User: The surface this binder covers is a patch of strands and neighbouring loops on a CopC domain-containing protein from Acidobacteriaceae.

Target sequence: MFRLRTVALISLASVFSIPAFAHSKPKIMEPAANSTVEAPTELSVIFSEALDPKFSSLALTDEKGTVLSKAKTIADPANHMHLSLPLPKLAPGTYYVHWVSAAVDGHRMDGDYSFKVK

Starting minibinder, 63 residues: QSEEEFKLSEEEKERIRRLFERMFQESLKRHPGLGPKERERKRAGYGQAYFNFVKIKEEERRQ

This is the structural model for those sequences.
């Protein structure tokens, strides 16, 4: 009478698969992370998912955290994964890009990378 | 029309600034190993994010 039926749990049933976080991260960065380049006139970043432009941004700082661009981040109307940021004239040195992404599904991420100007 | 007509009030900007401050603090939780200089750079980045948001909101009022 006490035969335990092994309930074949649908544990593989994707109910709690790790959510495929539809978070948007940089895929293509120009300048590339950790590169050394001639002074660029803009940042261009292609993200992995479409962005909400209101909550997504690029910023350029020096090593002290001083913001070096006063321009608004440009959300590309033809490619919702693409942000750009016009830049002032940059002296040789190390620069940090801070990015904030809000994917259209509401997931938000952020990160930093750097490049050098020769 | 006057450019001032589309600007956010100081009270509106203060609410938005607090929102981005919370986002910055949550970002610090996601990156617990940052040193002081990295944290200051991240703070400055969220300051820029705030600026962008305000500009977008003001542009929305123009439309």
């Amino acid at each position: 009478m006490f035969r335990l039926r092994t309930v074949a749990l649908i544990s593989l049933a994707s109910v709690f698969s790790i959510p495929a976080f539809a978070h948007s991260k940089p895929k293509i960065m120009e300048p590339a992370a950790n590169s050394t380049v001639e002074a660029p006139t803009e940042l261009s970043v292609i993200f992995s998912e479409a962005l909400d432009p209101k909550f997504s941004s690029l910023a350029l700082t020096d090593e002290k955290g001083t913001v070096l661009s006063k321009a608004k981040t440009i959300a590309d109307p033809a490619n919702h994964m693409h942000l750009s940021l016009p830049l002032p004239k940059l002296a040789p040195g190390t620069y940090y890009v801070h990015w904030v992404s809000a994917a259209v599904d509401g997931h938000r991420m952020d990160g930093d990378y750097s490049f050098k100007v020769k | 029309q006057s450019e001032e007509e589309f600007k956010l009030s100081e009270e509106e900007k203060e609410r938005i600034r607090r929102l981005f401050e919370r986002m910055f603090q949550e970002s610090l939780k996601r990156h617990p190993g940052l040193g002081p200089k990295e944290r200051e750079r991240k703070r400055a980045g969220y300051g820029q994010a705030y600026f962008n948001f305000v500009k977008i909101k003001e542009e929305e009022r123009r439309q």

How do they meet?

Advisor: All structures and binding effects here are computed, not measured. The binder's first helix covers target Phe55 and reaches Arg108 and Asp110. Its second runs from target Tyr96, His98 and Val100 across to Lys54, Lys72 and Thr73. Each mutant is compared with the reference, the best design so far, initially your starting sequence.

User: Does p.Arg41Lys + p.Ile56Ser + p.Glu59Arg weaken or strengthen the binder's grip?

Advisor: It weakens the predicted grip greatly. In the reference, binder Arg41 rests on target Tyr96 and binder Ile56 on target Lys54, while binder Glu59 has no steady partner. Serine offers less nonpolar surface than isoleucine, but the mutant has no reliable placement, so the cause is open.

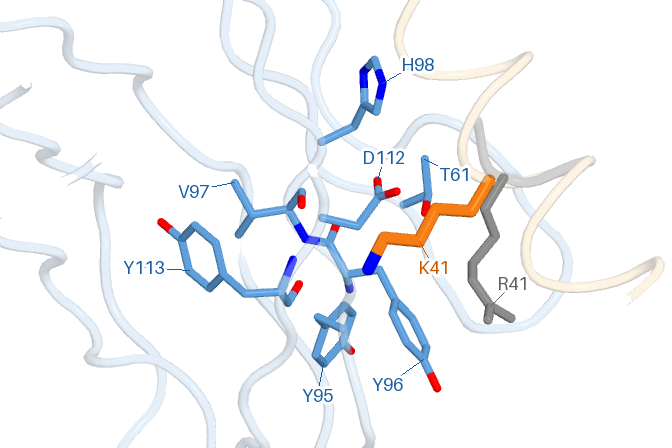
Binder p.Arg41Lys near target Tyr96, His98 and Asp112, overlaid on the reference pose, with the old side chain gray, the new orange and target residues blue. In every panel, a dashed line is a polar contact in that particular model; some don't hold up in repeat predictions, and the text doesn't count them.

User: Say we engineer in p.Arg41Lys + p.Asn52Ser + p.Glu59Pro. Gain, loss or no real change?

Advisor: A large predicted loss, with no dependable pose. Binder Asn52 normally hydrogen bonds to target Thr73, including its backbone. Serine may be too short for that, and proline could disrupt the second helix. The change at 41 is also a suspect.

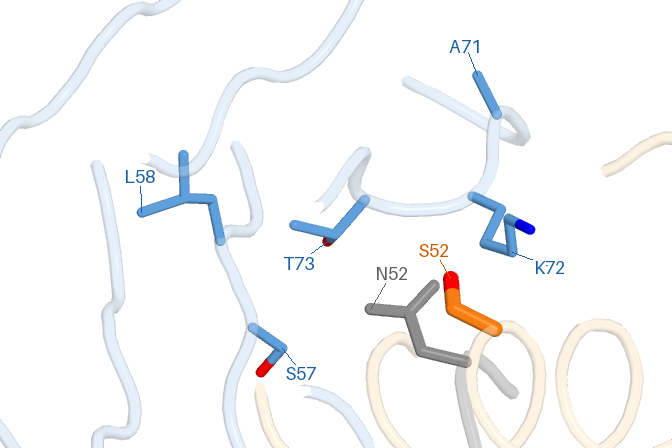
Binder p.Asn52Ser near target Ser57, Lys72 and Thr73, overlaid on the reference pose.

User: Would ordering p.Glu26Asp give me a better binder?

Advisor: Yes, a better one by prediction, and it becomes the reference. This first-helix residue keeps its charge and shortens by a carbon. Neither version touches the target steadily, so the contacts don't explain the gain.

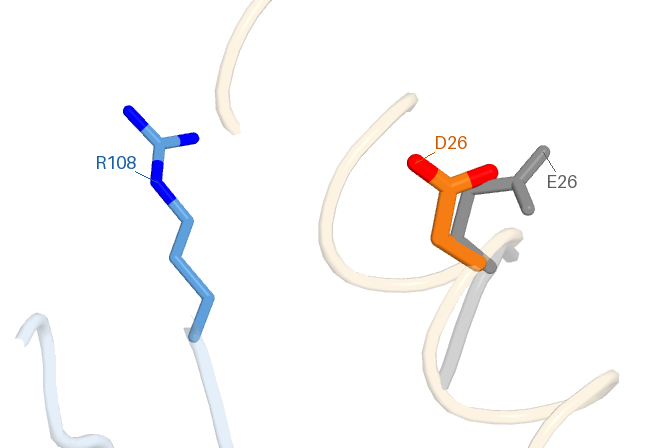
Binder p.Glu26Asp with target Arg108.

User: Would p.Tyr46Ala + p.Ala49Phe + p.Phe53Tyr strengthen the grip?

Advisor: No, the modelled grip is far weaker and the placement uncertain. Binder Tyr46 lies against target His98, Val100 and Asp110, and alanine removes its ring. Phenylalanine may crowd binder position 49, where alanine just grazes target Ser57. The hydroxyl added at binder 53, beside target Lys54 and Phe55, can't be judged separately.

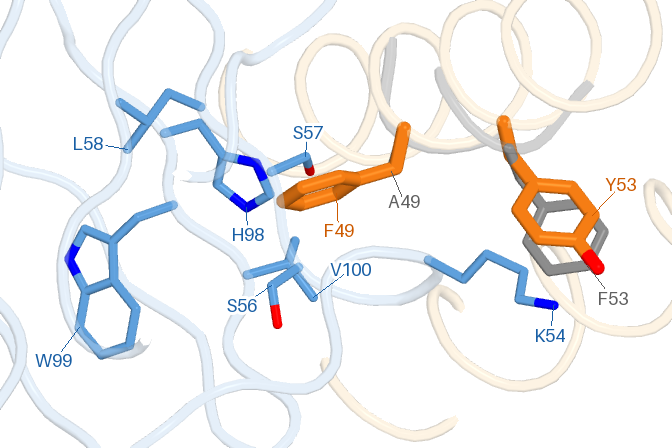
Binder p.Phe53Tyr + p.Ala49Phe near target Lys54, Ser57 and Val100, overlaid on the reference pose.

User: What happens to binding if we go with p.Glu38Lys?

Advisor: Predicted binding gets much weaker, and no trustworthy pose emerges. Binder Glu38, in the second helix, has no steady target partner, so contacts offer no explanation. Reversing its charge might disturb the binder's own structure.

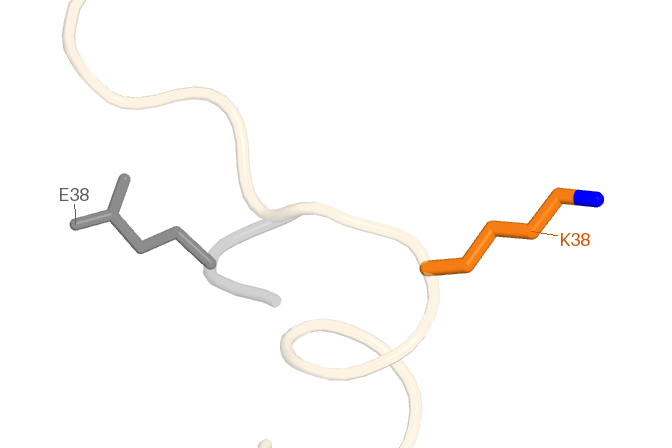
Binder p.Glu38Lys overlaid on the reference pose, with no target residue close enough to draw.

User: Does p.Tyr46His loosen or tighten the hold?

Advisor: It loosens the computed hold considerably. Binder His46 still meets target Val100 and Asp110 but loses tyrosine's contact with target His98. The smaller, more polar ring probably covers these strands less well.

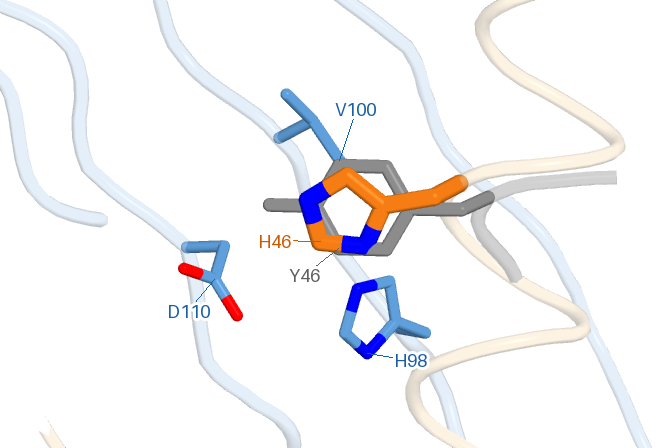
Binder p.Tyr46His with target His98, Val100 and Asp110.

User: Say we introduce p.Glu60Gln. Gain, loss or no change?

Advisor: A large loss in the prediction, leaving the pose unsettled. Binder Glu60 forms a salt bridge with target Lys54. Glutamine is similar in size but neutral, which suggests that the negative charge is what counts.

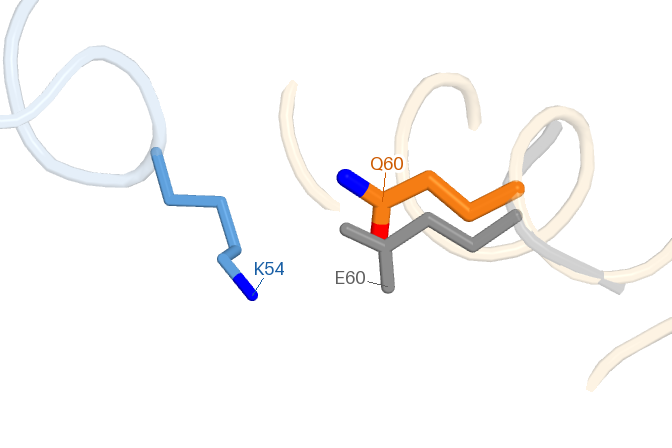
Binder p.Glu60Gln near target Lys54, overlaid on the reference pose.

User: Would p.Ala49Val give me a better binder?

Advisor: No, it is expected to be much worse. Where alanine only skims target Ser57, valine presses on both Ser57 and Val100. Meanwhile binder Asn52 trades its hydrogen bond to the target's Thr73 backbone for one to Ser57. The branched side chain may be too bulky here, and it also favors helices less than alanine.

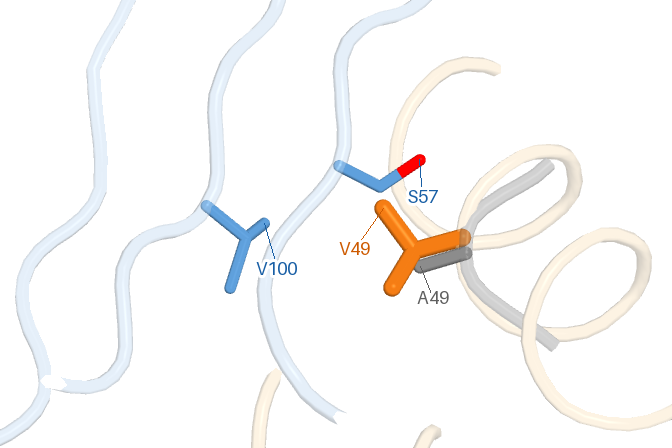
Binder p.Ala49Val with target Ser57 and Val100.

User: Would p.Ala44Tyr + p.Phe53Tyr + p.Glu59Asp strengthen binding?

Advisor: Yes, it strengthens predicted binding, and this mutant is the new reference. Binder Tyr44 lies against target Thr61, Gly65 and His98, filling space that alanine hardly reaches. Binder Asp59 makes a salt bridge with target Lys72, which glutamate only brushes, while binder Tyr53 stays on target Lys54 and Phe55.

Elsewhere, binder Arg41 gains a backbone hydrogen bond to target His98 and contact with Asp112, and binder Ala49 settles on target Val100. The packing and charge pairing both plausibly help, but neither is isolated.

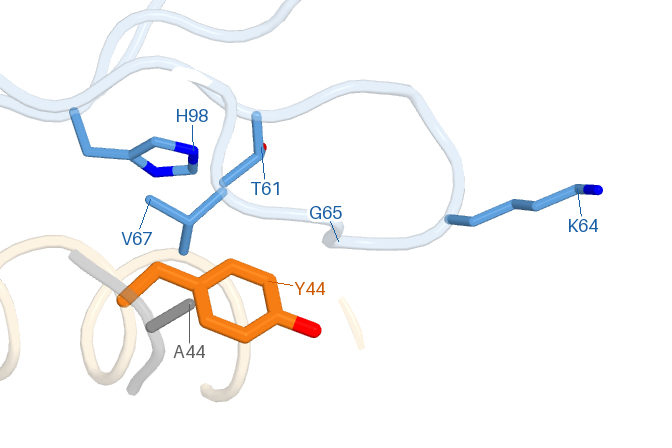
Binder p.Ala44Tyr with target Thr61, Gly65, Val67 and His98.

User: What happens with p.Lys42Ile + p.Ala49Met + p.Asn52Arg?

Advisor: Modelled binding gets far weaker, without a credible pose. Isoleucine cannot replace the salt bridge from binder Lys42 to target Asp110. The other substitutions put long side chains where small binder residues fit against target Val100, Ser57 and Thr73. Any of them could be responsible.

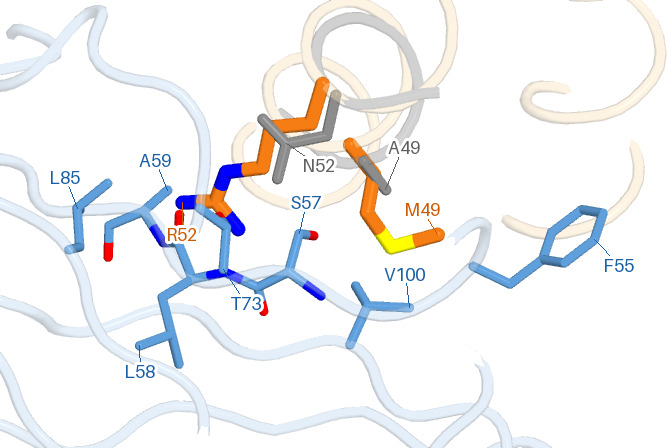
Binder p.Asn52Arg + p.Ala49Met near target Ser57, Thr73 and Val100, overlaid on the reference pose.

User: Does p.Met23Gln + p.Gly45Asn + p.Tyr46Asn weaken or strengthen the grip?

Advisor: It weakens the expected grip sharply, and the new contacts can't be established. Binder Met23, against target Phe55 and Arg108, turns polar. Binder Gly45 gains a side chain close to the target's strands. Binder Tyr46 loses the ring that covers target Val100 and the hydroxyl that can bond to Asp110. Each is a plausible cost.

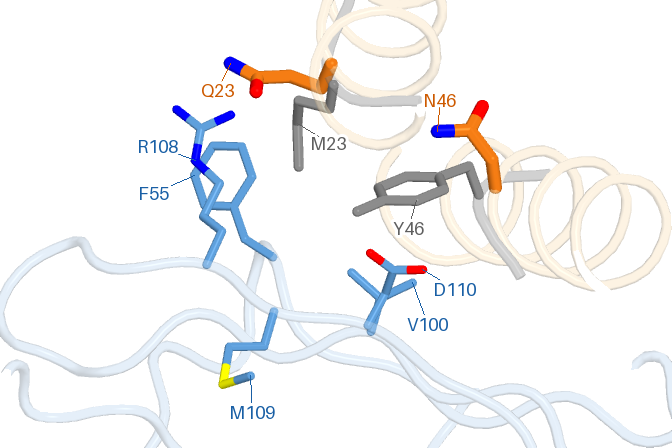
Binder p.Met23Gln + p.Tyr46Asn near target Phe55, Val100, Arg108 and Asp110, overlaid on the reference pose.

User: Say we build p.Glu38Lys + p.Tyr53Phe + p.Asp59Glu. Gain, loss or neither?

Advisor: A large computed loss, with no reliable placement. Binder positions 53 and 59, facing target Phe55 and Lys72 respectively, return to their starting residues, which may cost the Asp59 salt bridge. However, p.Glu38Lys is very damaging alone and could account for the result.

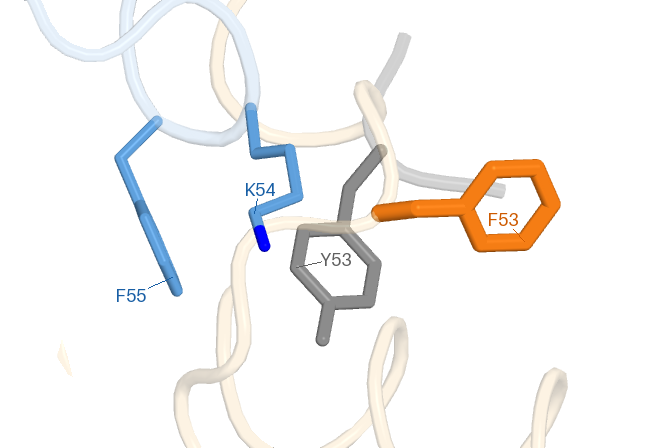
Binder p.Tyr53Phe near target Lys54 and Phe55, overlaid on the reference pose.

User: Would ordering p.Leu19Thr + p.Met23Leu + p.Ile56Met get me a better binder?

Advisor: No, a far worse one by prediction, and its pose is unresolved. Binder Leu19 and Met23 help cover target Phe55, while binder Ile56 rests on target Lys54. Threonine is smaller and more polar than leucine, and the other swaps alter shape, so poorer nonpolar packing is a reasonable guess.

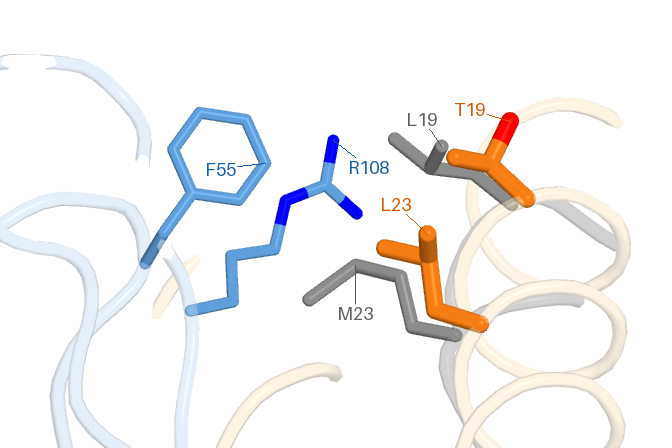
Binder p.Met23Leu + p.Leu19Thr near target Phe55 and Arg108, overlaid on the reference pose.

User: Would p.Asn52Tyr + p.Tyr53Trp + p.Ile56Thr strengthen the hold?

Advisor: No, the predicted hold weakens greatly, and the arrangement is doubtful. Tyrosine is unlikely to reproduce binder Asn52's hydrogen bond to the target's Thr73 backbone. Tryptophan adds bulk beside target Lys54 and Phe55, and threonine offers that lysine less nonpolar surface. Their shares can't be separated.

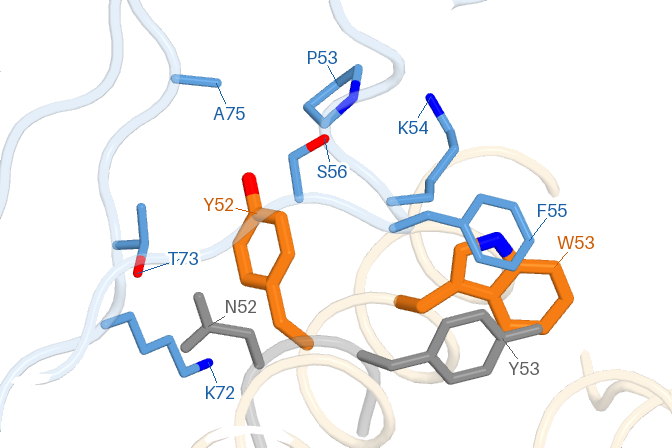
Binder p.Asn52Tyr + p.Tyr53Trp with target Lys54, Phe55, Lys72 and Thr73.

User: What happens to binding with p.Leu19Ile + p.Phe20Met + p.Ala49Ser?

Advisor: It gets much weaker in the prediction, with no convincing pose. Binder Leu19 and Phe20 both lie on target Phe55, and these swaps reshape that cover and remove an aromatic ring. Serine also puts a polar group against target Val100. Even modest changes, taken together, seem to spoil the fit.

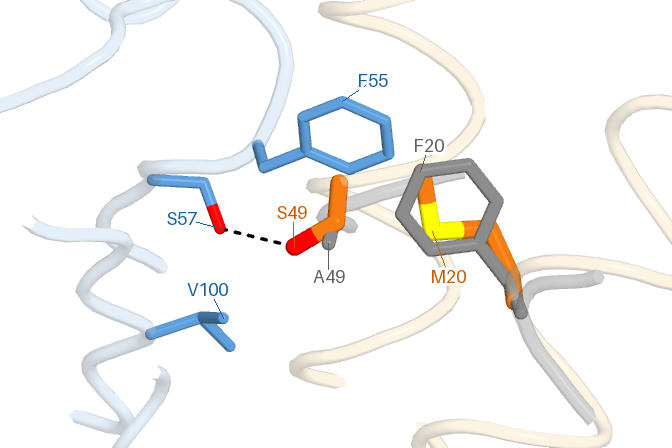
Binder p.Ala49Ser + p.Phe20Met with target Phe55, Ser57 and Val100.

User: Does p.Phe20Tyr + p.Phe51Met + p.Asn52Tyr loosen or tighten the grip?

Advisor: It loosens the modelled grip severely, leaving no firm placement. Binder residue 20 gains a hydroxyl beside target Phe55, and binder Asn52 again loses the amide that bonds to target Thr73. Binder Phe51 only grazes target Lys70, though replacing it might affect the binder's fold. No single cause is established.

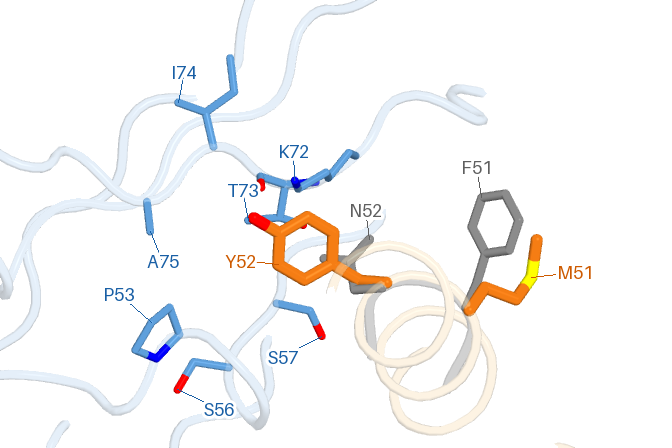
Binder p.Asn52Tyr + p.Phe51Met near target Ser57, Lys72 and Thr73, overlaid on the reference pose.

User: Say we engineer in p.Tyr44Leu + p.Tyr53Phe + p.Lys57Glu. Gain, loss or no real change?

Advisor: A predicted gain, so this becomes the reference. Binder Leu44 keeps tyrosine's contacts with target Thr61, Gly65 and His98, and binder Phe53 stays on target Lys54 and Phe55. Binder Glu57 lies against target Lys54 and forms a salt bridge, where lysine has no steady partner. That charge match is an attractive explanation, though it isn't tested alone.

Binder Gln48 also reaches target Val67, binder Asn52 bonds to the target's Ser56 backbone, and binder Ile56 meets target Lys72. Binder Arg41 loses its backbone hydrogen bond to target His98.

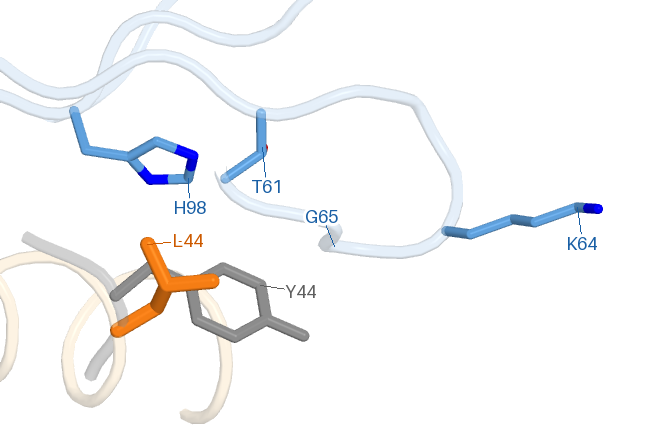
Binder p.Tyr44Leu with target Thr61, Gly65 and His98.

User: Would p.Lys55His give me a better binder?

Advisor: No, a worse one, as computed. Histidine still touches target Lys72 but lacks binder Lys55's hydrogen bond to the target's Lys70 backbone, perhaps because it is shorter. Binder Leu44 also loses target Thr61 and His98, and binder Ile56 loses target Lys72. Binder Arg41 regains its backbone bond to His98, apparently without making up the difference.

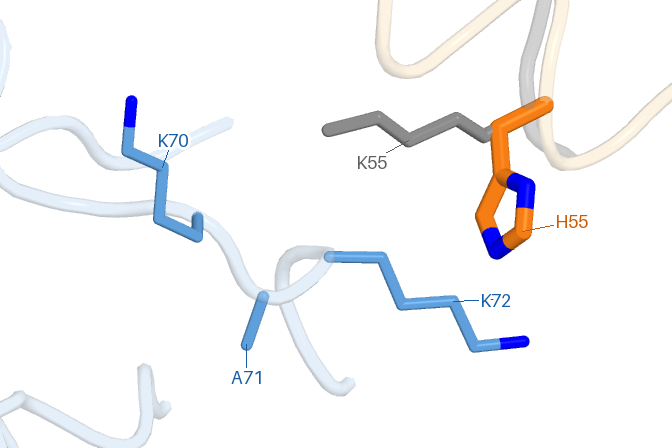
Binder p.Lys55His with target Lys70, Ala71 and Lys72.

User: Would p.Lys42Leu + p.Glu57Val + p.Glu60Arg strengthen the grip?

Advisor: No, the expected grip is far weaker, and no dependable pose remains. Each substitution removes a salt-bridge partner: binder Lys42 pairs with target Asp110, and binder Glu57 and Glu60 with target Lys54. Arginine may also repel that lysine.

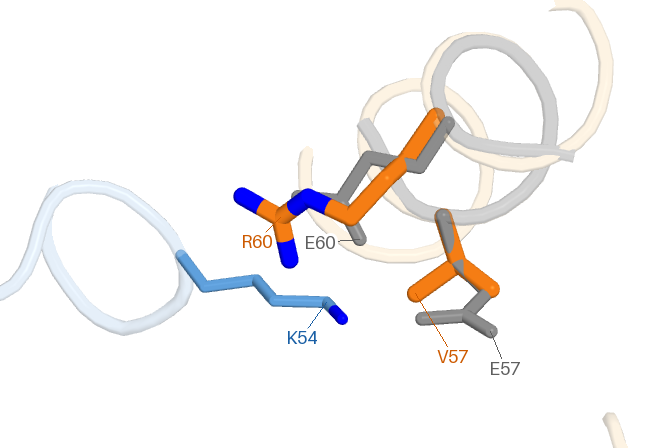
Binder p.Glu60Arg + p.Glu57Val near target Lys54, overlaid on the reference pose.

User: Which design comes out best overall?

Advisor: The one carrying p.Glu26Asp + p.Ala44Leu + p.Lys57Glu + p.Glu59Asp relative to the start. Its predicted binding is far better, and its interface is modelled with confidence.

Final sequence: QSEEEFKLSEEEKERIRRLFERMFQDSLKRHPGLGPKERERKRLGYGQAYFNFVKIEEDERRQ

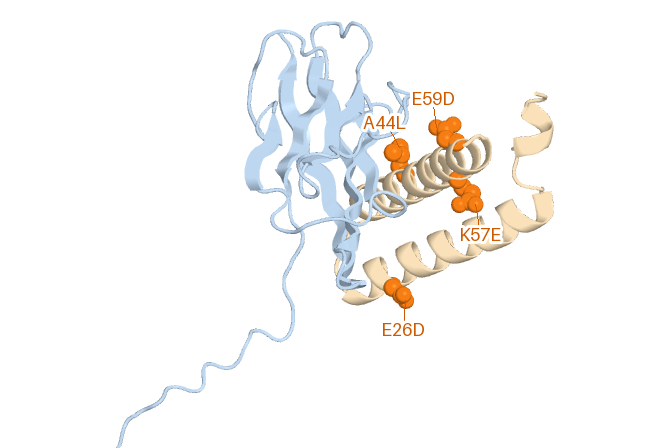
The final complex, target pale blue and binder pale orange, with side chains that differ from the start as orange spheres.

User: What does this target want from a binder?

Advisor: The predictions favor matched charges around a close-fitting, largely nonpolar centre. Target Lys54 suits acidic binder residues at 57 and 60, with the clearest evidence for Glu60, and target Lys72 pairs with binder Asp59. Target Asp110 takes binder Arg30 and Lys42, along with hydrogen bonds from Ser27 and Tyr46. Binder Arg41 lies on target Tyr96 and pairs with Asp112.

In the centre, the models favor binder Tyr46 and a small Ala49 over target Val100, and a larger side chain at 44, leucine or tyrosine, against target Thr61, Gly65 and His98. Binder Leu19, Phe20 and Phe53 cover target Phe55, with binder Met23 on target Arg108 and binder Ile56 between the target's Lys54 and Lys72. Binder Asn52 and Lys55 supply hydrogen bonds to the target backbone. Many of these preferences rest on combined substitutions, so they are tentative.

The single substitutions argue against shrinking binder Tyr46, enlarging Ala49, neutralizing Glu60 or replacing Lys55 with histidine. The predictions also favor keeping binder Asp26 and avoiding lysine at 38, although neither position has a steady contact with the target.